Designing a helical minibinder against a Bremerella carboxypeptidase regulatory-like domain

This site asks a binder to cover exposed beta strands, where nonpolar side chains lie among polar and acidic ones, while also satisfying the backbone groups of neighbouring glycine-rich loops. The target is a carboxypeptidase regulatory-like domain-containing protein from Bremerella, and the binder is a 69-residue minibinder that meets it with two helices. All structures and outcomes here are computed, and none comes from a measurement.

Target sequence: MNNRFPIVLLFSLAVFCGCHDSSGIQRFDVRGTVTYDGKPVPAGTIMLTPSPGNTGPGGYAEIRDGKFDTAEGGRGPTGGPHHVVIQGYDGKASPANELPMGNALFDPYETDVNLPTADSQNAFDIPASAIRKPTASGSRGKV

Starting binder sequence: QRFRRYRRTAREFRRFLRELKRGGRTAEDRRLDRRIRRHLRNFQRNYRRLQRRRLRRLGLRPRRFRLAA

This is the structural model for those sequences.
Amino acid sequence: MNNRFPIVLLFSLAVFCGCHDSSGIQRFDVRGTVTYDGKPVPAGTIMLTPSPGNTGPGGYAEIRDGKFDTAEGGRGPTGGPHHVVIQGYDGKASPANELPMGNALFDPYETDVNLPTADSQNAFDIPASAIRKPTASGSRGKV
Amino acid sequence: QRFRRYRRTAREFRRFLRELKRGGRTAEDRRLDRRIRRHLRNFQRNYRRLQRRRLRRLGLRPRRFRLAA
């Protein structure tokens, strides 16, 4: 928090920001990395949906070479808590199966994040175990 | 379950498409709509192949799967 800037300056910008901010909803860029078992996800999508109690539009980005940026052909969300859904593909086109982005690396992965009311960076690492339980777990497979 | 995650994911895709439709018809909106639909199709094809493999392993005929919310 920086108290060096007088409120008077922000007040002046607020008058002109009213004309500049015609949408009435401020969105923030979310960018970062997506890995699967430590490896970059070659292709995919990340979707961010406001959690219950949080309002506003959601966010969307494509994943390329383990990176995503909602400002690059996507859409930034508002701040606050969001539900995240990630799909990832191996990026190896399969014309025989009509899969231009290839086979899924994992079932859709779901997680939650708390986003600031500012542009942010996030790293998502999808452990191999998060998608499927090891078949050799043996015990009961219950929790 | 695994199937519930796929159905929820399809609902999220369709939710974004509906939001985009309500928000406007700019060239950027149309471009984003096409990108989202392309990914939704790749997602659905991956799911259908997983479903077919499971049904074949069980000796059952595949049913048409609908990923509508």

In the starting model, the binder's first helix lays Thr9, Phe13 and Phe16 across the target's strands around Met47 and Gln87. Its second helix runs from target Tyr60 and Glu62 to the loop spanning Asn97 to Ala104. Each variant is made from, and compared with, the working design, meaning the best so far.

The variant combining F13L, R35K, I36T and R45Y is predicted to reduce affinity greatly. Binder Leu13 leaves target Met47 and Gln87 for Val85, and Tyr45 lacks the arginine's salt bridge and backbone hydrogen bond to target Glu98. Binder Lys35 gains a salt bridge to target Glu62 and Thr36 stays against target Tyr60, but the pose shifts. No single replacement can be blamed, and none is kept.

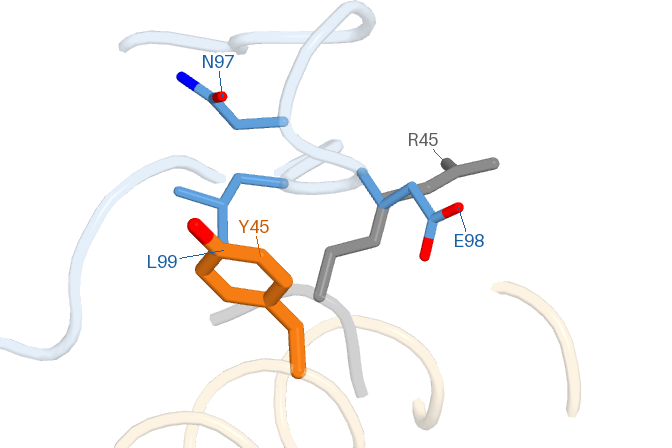
R45Y beside target Asn97, Glu98 and Leu99, with the old side chain gray, the new one orange and target residues blue. Each close-up shows one of several predicted models, with close polar atoms joined by dashes; the text counts only contacts that most of the models share.

H39I with F43W is computed to be strongly unfavorable for binding. Both second-helix positions keep their target neighbours: Thr45, Glu62 and Met101 for position 39, Gln87 and Pro108 for position 43. Farther away, binder Arg2 and Arg8 lose their salt bridges. The local contacts do not explain the loss, though a nonpolar group beside a carboxylate, or a bulkier ring, may fit poorly.

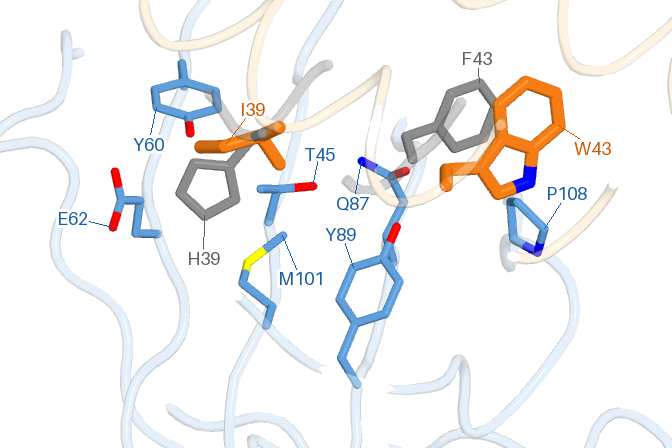
H39I and F43W among target Thr45, Glu62, Gln87, Met101 and Pro108.

The binder is altered by H39R and N42H, and its predicted grip on the target tightens. Binder Arg39 keeps the histidine's neighbours and adds a salt bridge to target Glu62. Binder His42 preserves the hydrogen bonds to the backbone of target Met101 and Gly102, while its ring also reaches Tyr89 and Pro100. Charge pairing and fuller coverage of the loop may both contribute, and both replacements enter the working design.

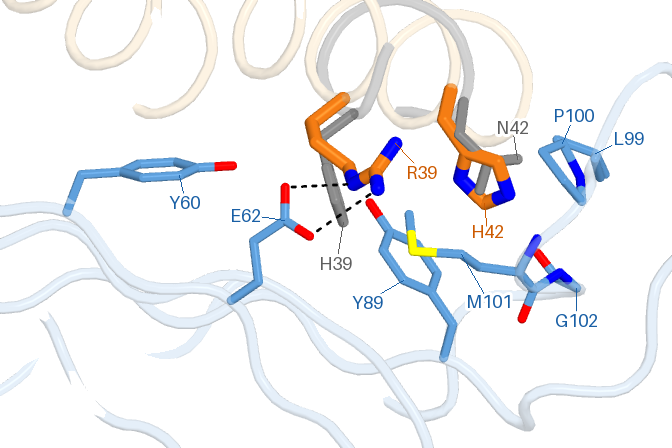
N42H and H39R with target Glu62, Tyr89, Pro100, Met101 and Gly102.

The change to F16Q and R49Q is expected to be neutral for binding. Binder Phe16 lies over target Gly58, Gly59 and Tyr60, whereas Gln16 meets target Met47 and hydrogen-bonds to the Gly59 backbone. Binder Gln49 gives up the arginine's hydrogen bond to target Asn103. The effects may be small or may cancel, and the working design stands.

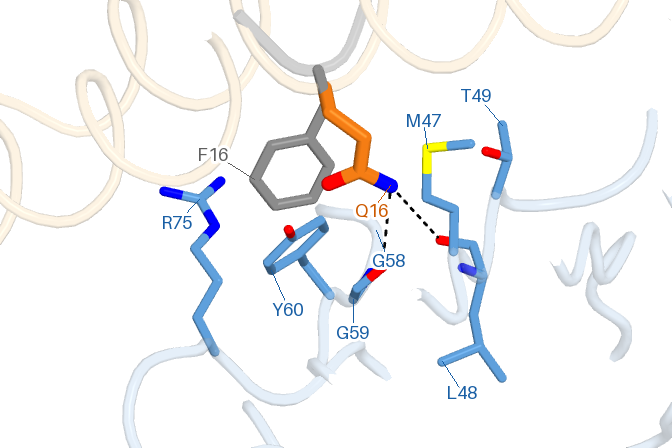
F16Q beside target Met47, Gly58, Gly59 and Tyr60.

The variant carrying R8Y, R35E, I36W and R49H sharply reduces predicted affinity. The binder cannot be placed reliably, so its new contacts are unknown. Plausible costs include removing the salt bridge from binder Arg8 to target Glu110, putting an acid near target Glu62, and crowding target Tyr60 with tryptophan.

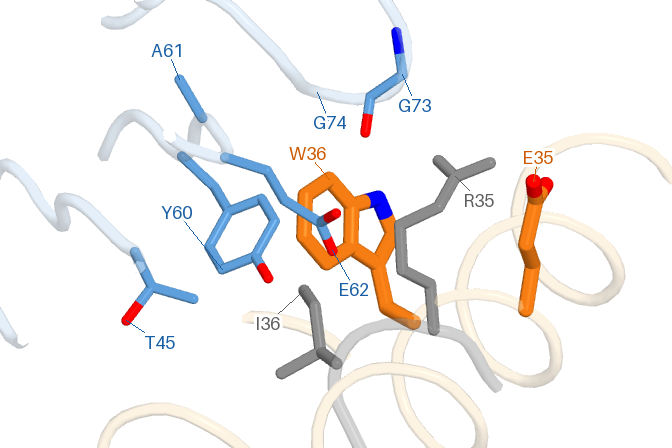
I36W and R35E laid onto the earlier design's pose, near target Tyr60, Glu62 and Gly73.

D29W with R56M is modelled as highly unfavorable for binding. Binder Asp29 forms a salt bridge with target Arg75, while Trp29 rests on target Gly56 and Pro57 in a shifted pose that sheds several first-helix contacts. Binder position 56 has no steady contact in either form, making the tryptophan the likelier cause.

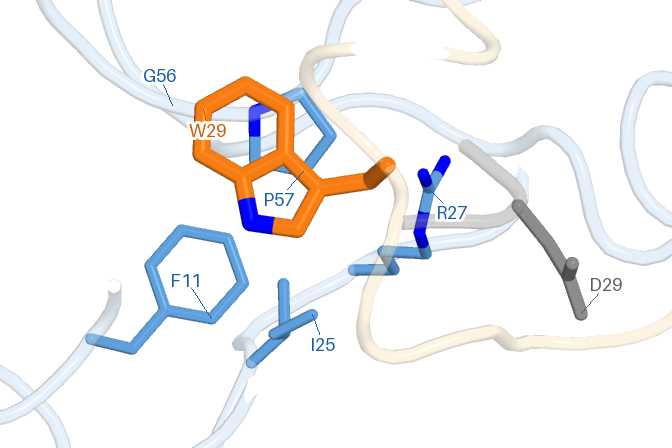
D29W near target Gly56 and Pro57, with the old binder laid onto the new pose.

The binder takes R2A, E12Q, I36Q and R49E, and its modelled grip loosens. Binder Gln12 retains the glutamate's contacts, and Gln36 adds a hydrogen bond to target Tyr60. However, binder Ala2 loses the salt bridge to target Asp107, and Glu49 the hydrogen bond to target Asn103. Binder Tyr6 also releases target Asp107 and Pro108, suggesting that the start of the first helix is less well anchored.

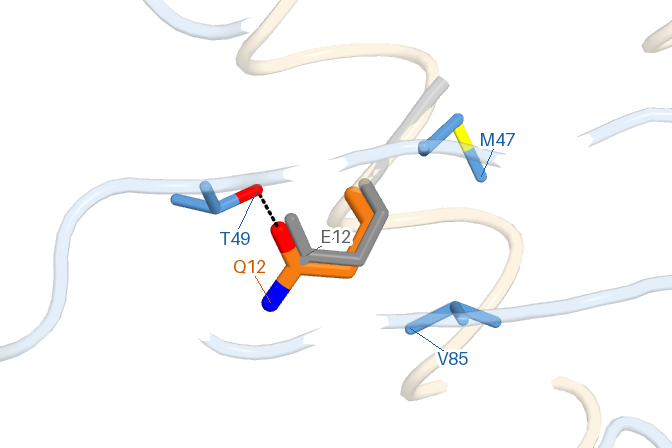
E12Q beside target Met47, Thr49 and Val85.

The change to F13L and E28Q is predicted to hurt binding badly. Binder Leu13 touches target Met47 but no longer Gln87, and neighbouring Glu12 loses its hold on target Met47 and Thr49. Binder Glu28 only grazes target Arg75 to begin with, so the loss probably stems from leucine failing to span the surface that the phenyl ring covers.

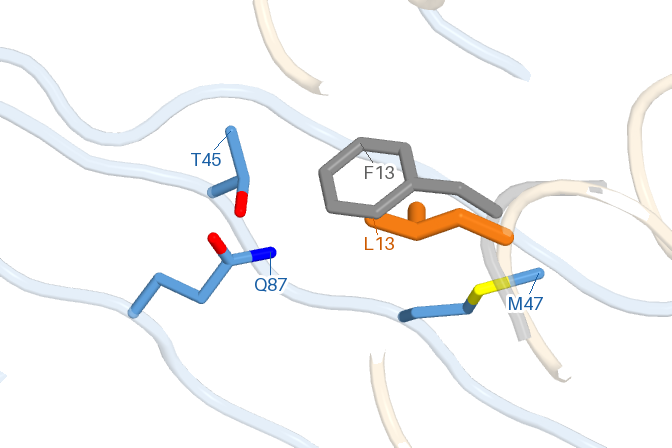
F13L with target Thr45, Met47 and Gln87.

The variant with F16H, H42Q, N46Q and A68P is computed to be affinity-neutral. Binder His16 hydrogen-bonds to target Thr49, and Gln42 maintains the backbone bonds to target Met101 and Gly102 while losing Pro100. Binder Gln46 stays against the loop without the asparagine's hydrogen bonds, and Pro68 makes no steady contact. The set appears tolerated but is not carried forward.

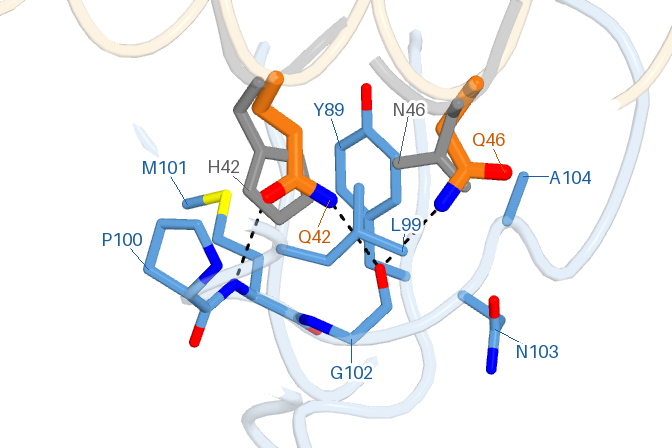
H42Q and N46Q beside target Tyr89 and the loop from Leu99 to Ala104.

F43Y with R57L is expected to be very unfavorable for binding. Binder Phe43 sits against target Gln87 and Pro108, but Tyr43 meets target Thr45 and Met101 and hydrogen-bonds to Glu62 in a different pose. Binder Arg57 has only a marginal contact to lose. The original arrangement may have no room for the added hydroxyl, and the new hydrogen bond accompanies a poorer overall prediction.

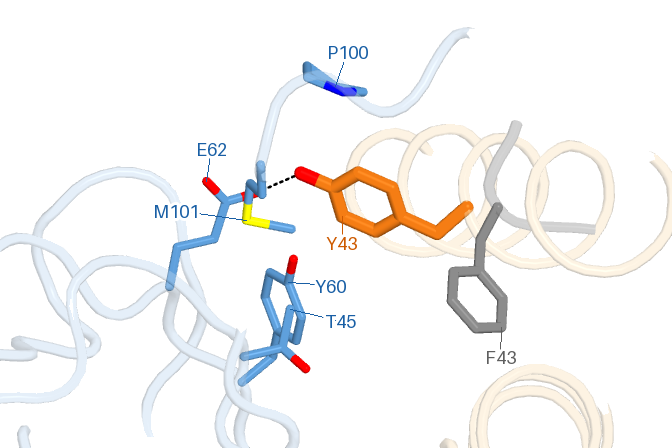
F43Y near target Thr45, Glu62 and Met101, with the old binder laid onto the new pose.

The binder is altered by R2L, Y6W, F16Y and E28S, and its predicted grip stays about as it was. Binder Leu2 loses the salt bridge to target Asp107, but Trp6 keeps a hydrogen bond to that residue and extends to target Ala104. Binder Tyr16 bonds to the backbone of target Gly58, and Ser28 to target Arg75. Arg2 thus seems dispensable in this company, though none of these replacements is adopted.

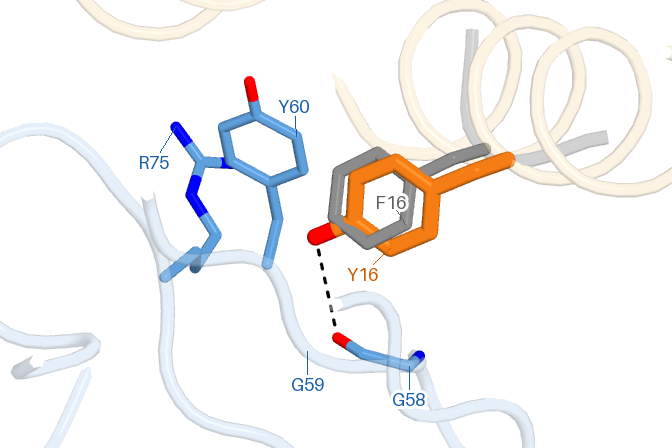
F16Y beside target Gly58, Gly59, Tyr60 and Arg75.

The change to R5Y, F13Y, E19D and L32E severely hurts computed binding. No dependable pose emerges, so explanations are tentative. Binder Tyr13 adds a hydroxyl to the ring that sits by target Met47 and Gln87, and Asp19 shortens a side chain that reaches the target Gly58 backbone. Binder Glu32 puts a charge where leucine covers target Tyr60.

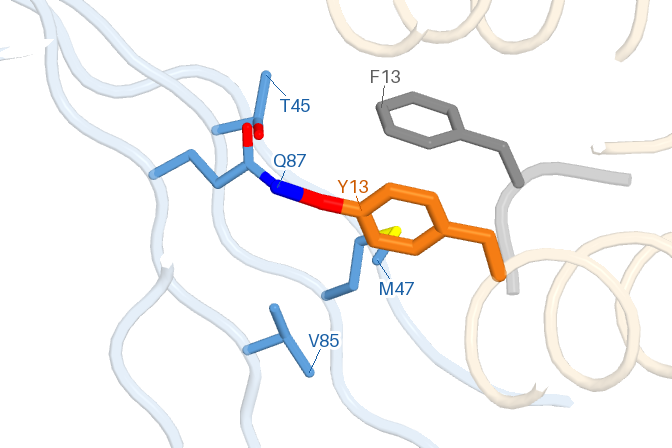
F13Y with target Thr45, Met47, Val85 and Gln87.

The variant combining R5N, T9F, R39K and R49Y is predicted to reduce affinity. Binder Lys39 remains beside target Glu62 without forming the salt bridge, so positive charge alone may not substitute for arginine's reach and geometry. Binder Phe9 exchanges target Val85 for Met47, Asn5 has no steady contact, and Tyr49 loses the bond to target Asn103. The pose shifts and target Asp107 loses its bonds to binder Arg2 and Tyr6, perhaps because of the bulk at position 9.

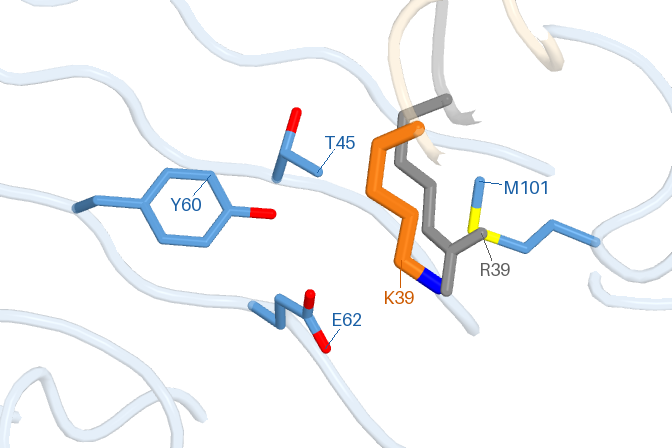
R39K among target Thr45, Tyr60, Glu62 and Met101.

Together, R15N, F16L, D29P and L32E are modelled as strongly unfavorable for binding. The pose moves, and none of the new residues holds a steady contact. Binder positions 16 and 32 both release target Tyr60, and position 29 loses its salt bridge to target Arg75. Proline, lacking a backbone amide hydrogen, may also disturb the second helix.

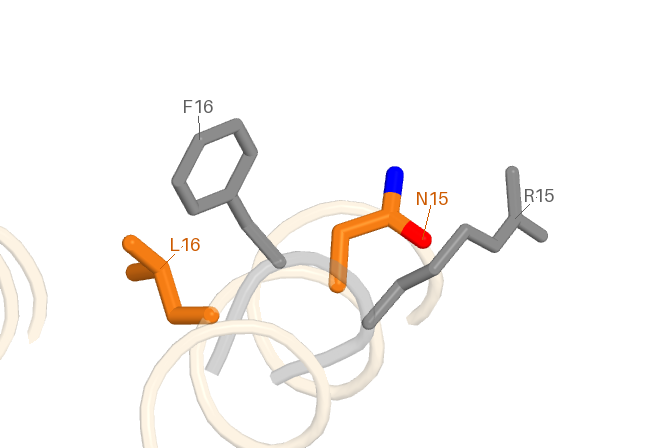
F16L and R15N, with the old binder laid onto the new pose and no target residue close enough to draw.

The binder takes F13W and R39E, and its computed grip loosens greatly. Binder Glu39 faces target Glu62 with a like charge where there was a salt bridge. Binder Trp13 gains a hydrogen bond to target Gln87, but nearby Thr9 and Glu12 lose contacts with the strands. Repulsion and crowding are both plausible, and this pair cannot separate them.

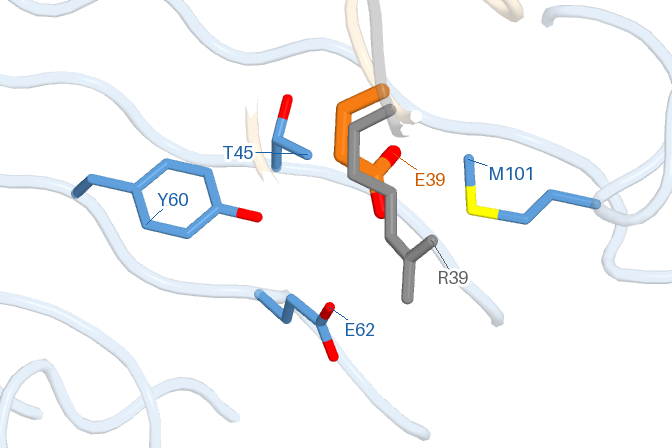
R39E among target Thr45, Tyr60, Glu62 and Met101.

The change to F16Q, R45A, N46Q and R63S is predicted to help binding. Binder Gln16 again meets target Met47 and the Gly59 backbone, while Gln46 bonds to the backbone of target Ala104 but covers less of the loop than asparagine. Binder Ala45 still touches target Glu98 without the salt bridge, and position 63 has no steady contact. Elsewhere, binder Glu12 and Arg15 settle against target Thr49, and target Arg75 gains binder Leu20 while losing Asp29. The contacts do not clearly explain the gain, and since F16Q and N46Q each also occur in neutral variants, credit belongs to the set. All four enter the working design.

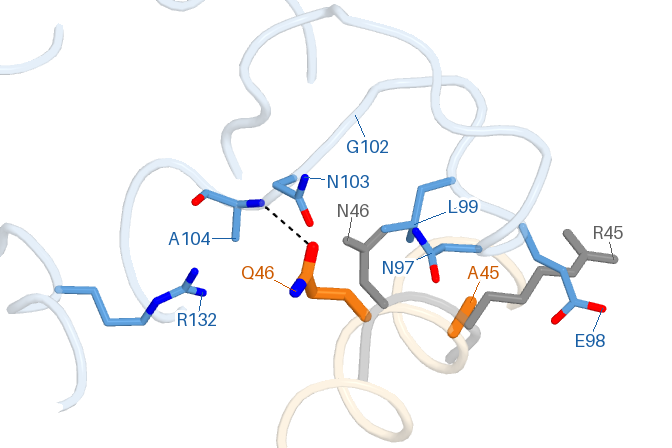
N46Q and R45A beside target Glu98, Leu99, Asn103 and Ala104.

The variant with Q16F, L40F, H42N and S63R is expected to reduce affinity. Binder Asn42 loses the backbone bonds to target Met101 and Gly102, along with contact to Tyr89 and Leu99, and binder Gln46 loses its bond to target Ala104. Binder Phe16 trades its predecessor's backbone bond for ring packing, while positions 40 and 63 make no steady contact. A weaker hold on the loop is a likely cause, although asparagine does make those bonds in the starting design. The working design stands.

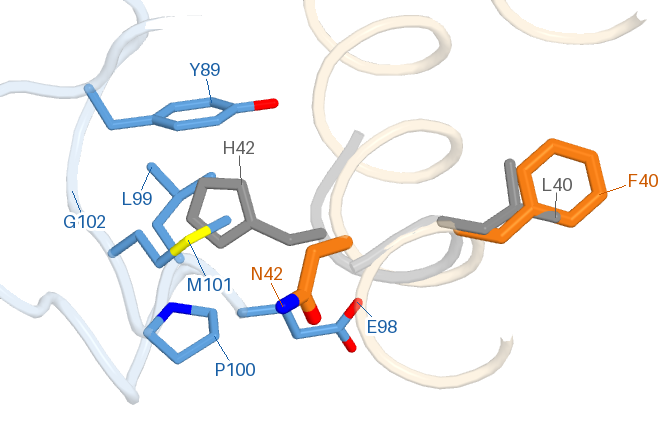
H42N and L40F with target Tyr89, Leu99, Pro100, Met101 and Gly102.

The best design overall carries F16Q, H39R, N42H, R45A, N46Q and R63S. It is predicted to bind far better than the start, and its interface is modelled with confidence.

Final binder sequence: QRFRRYRRTAREFRRQLRELKRGGRTAEDRRLDRRIRRRLRHFQAQYRRLQRRRLRRLGLRPSRFRLAA

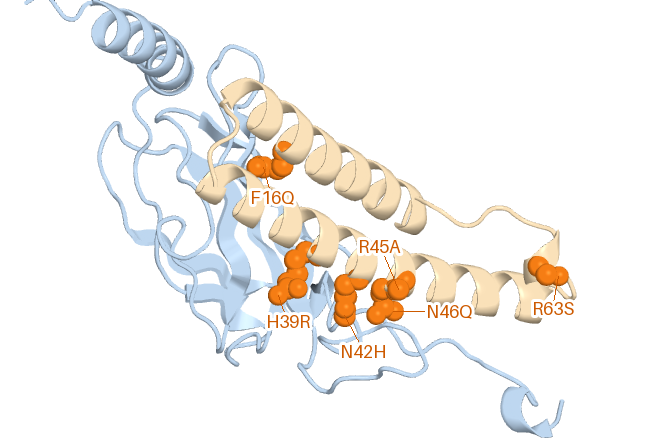
The final complex, with the target pale blue, the binder pale orange and side chains that differ from the start as orange spheres.

The predictions favor a binder with phenylalanine at positions 13 and 43, covering target Met47, Gln87 and Pro108, and with aliphatic Leu32 and Ile36 against target Tyr60. Around this centre they favor binder Arg39 paired with target Glu62, and side chains that hydrogen-bond to exposed target backbone: His42 to Met101 and Gly102, Gln46 to Ala104, and Gln16 to Gly59. Binder position 16 appears to accept several polar or aromatic residues, and position 45 need not be arginine. The first helix fares best with small Thr9 and a hydrogen-bonding aromatic at position 6 beside target Asp107.

Because every variant combines replacements, the warnings are inferences. The predictions argue against resizing or hydroxylating either central phenylalanine, placing acids at binder positions 32, 35 or 39, and putting tryptophan or proline at position 29. Above all, they favor new polar contacts that leave both helices seated on the target.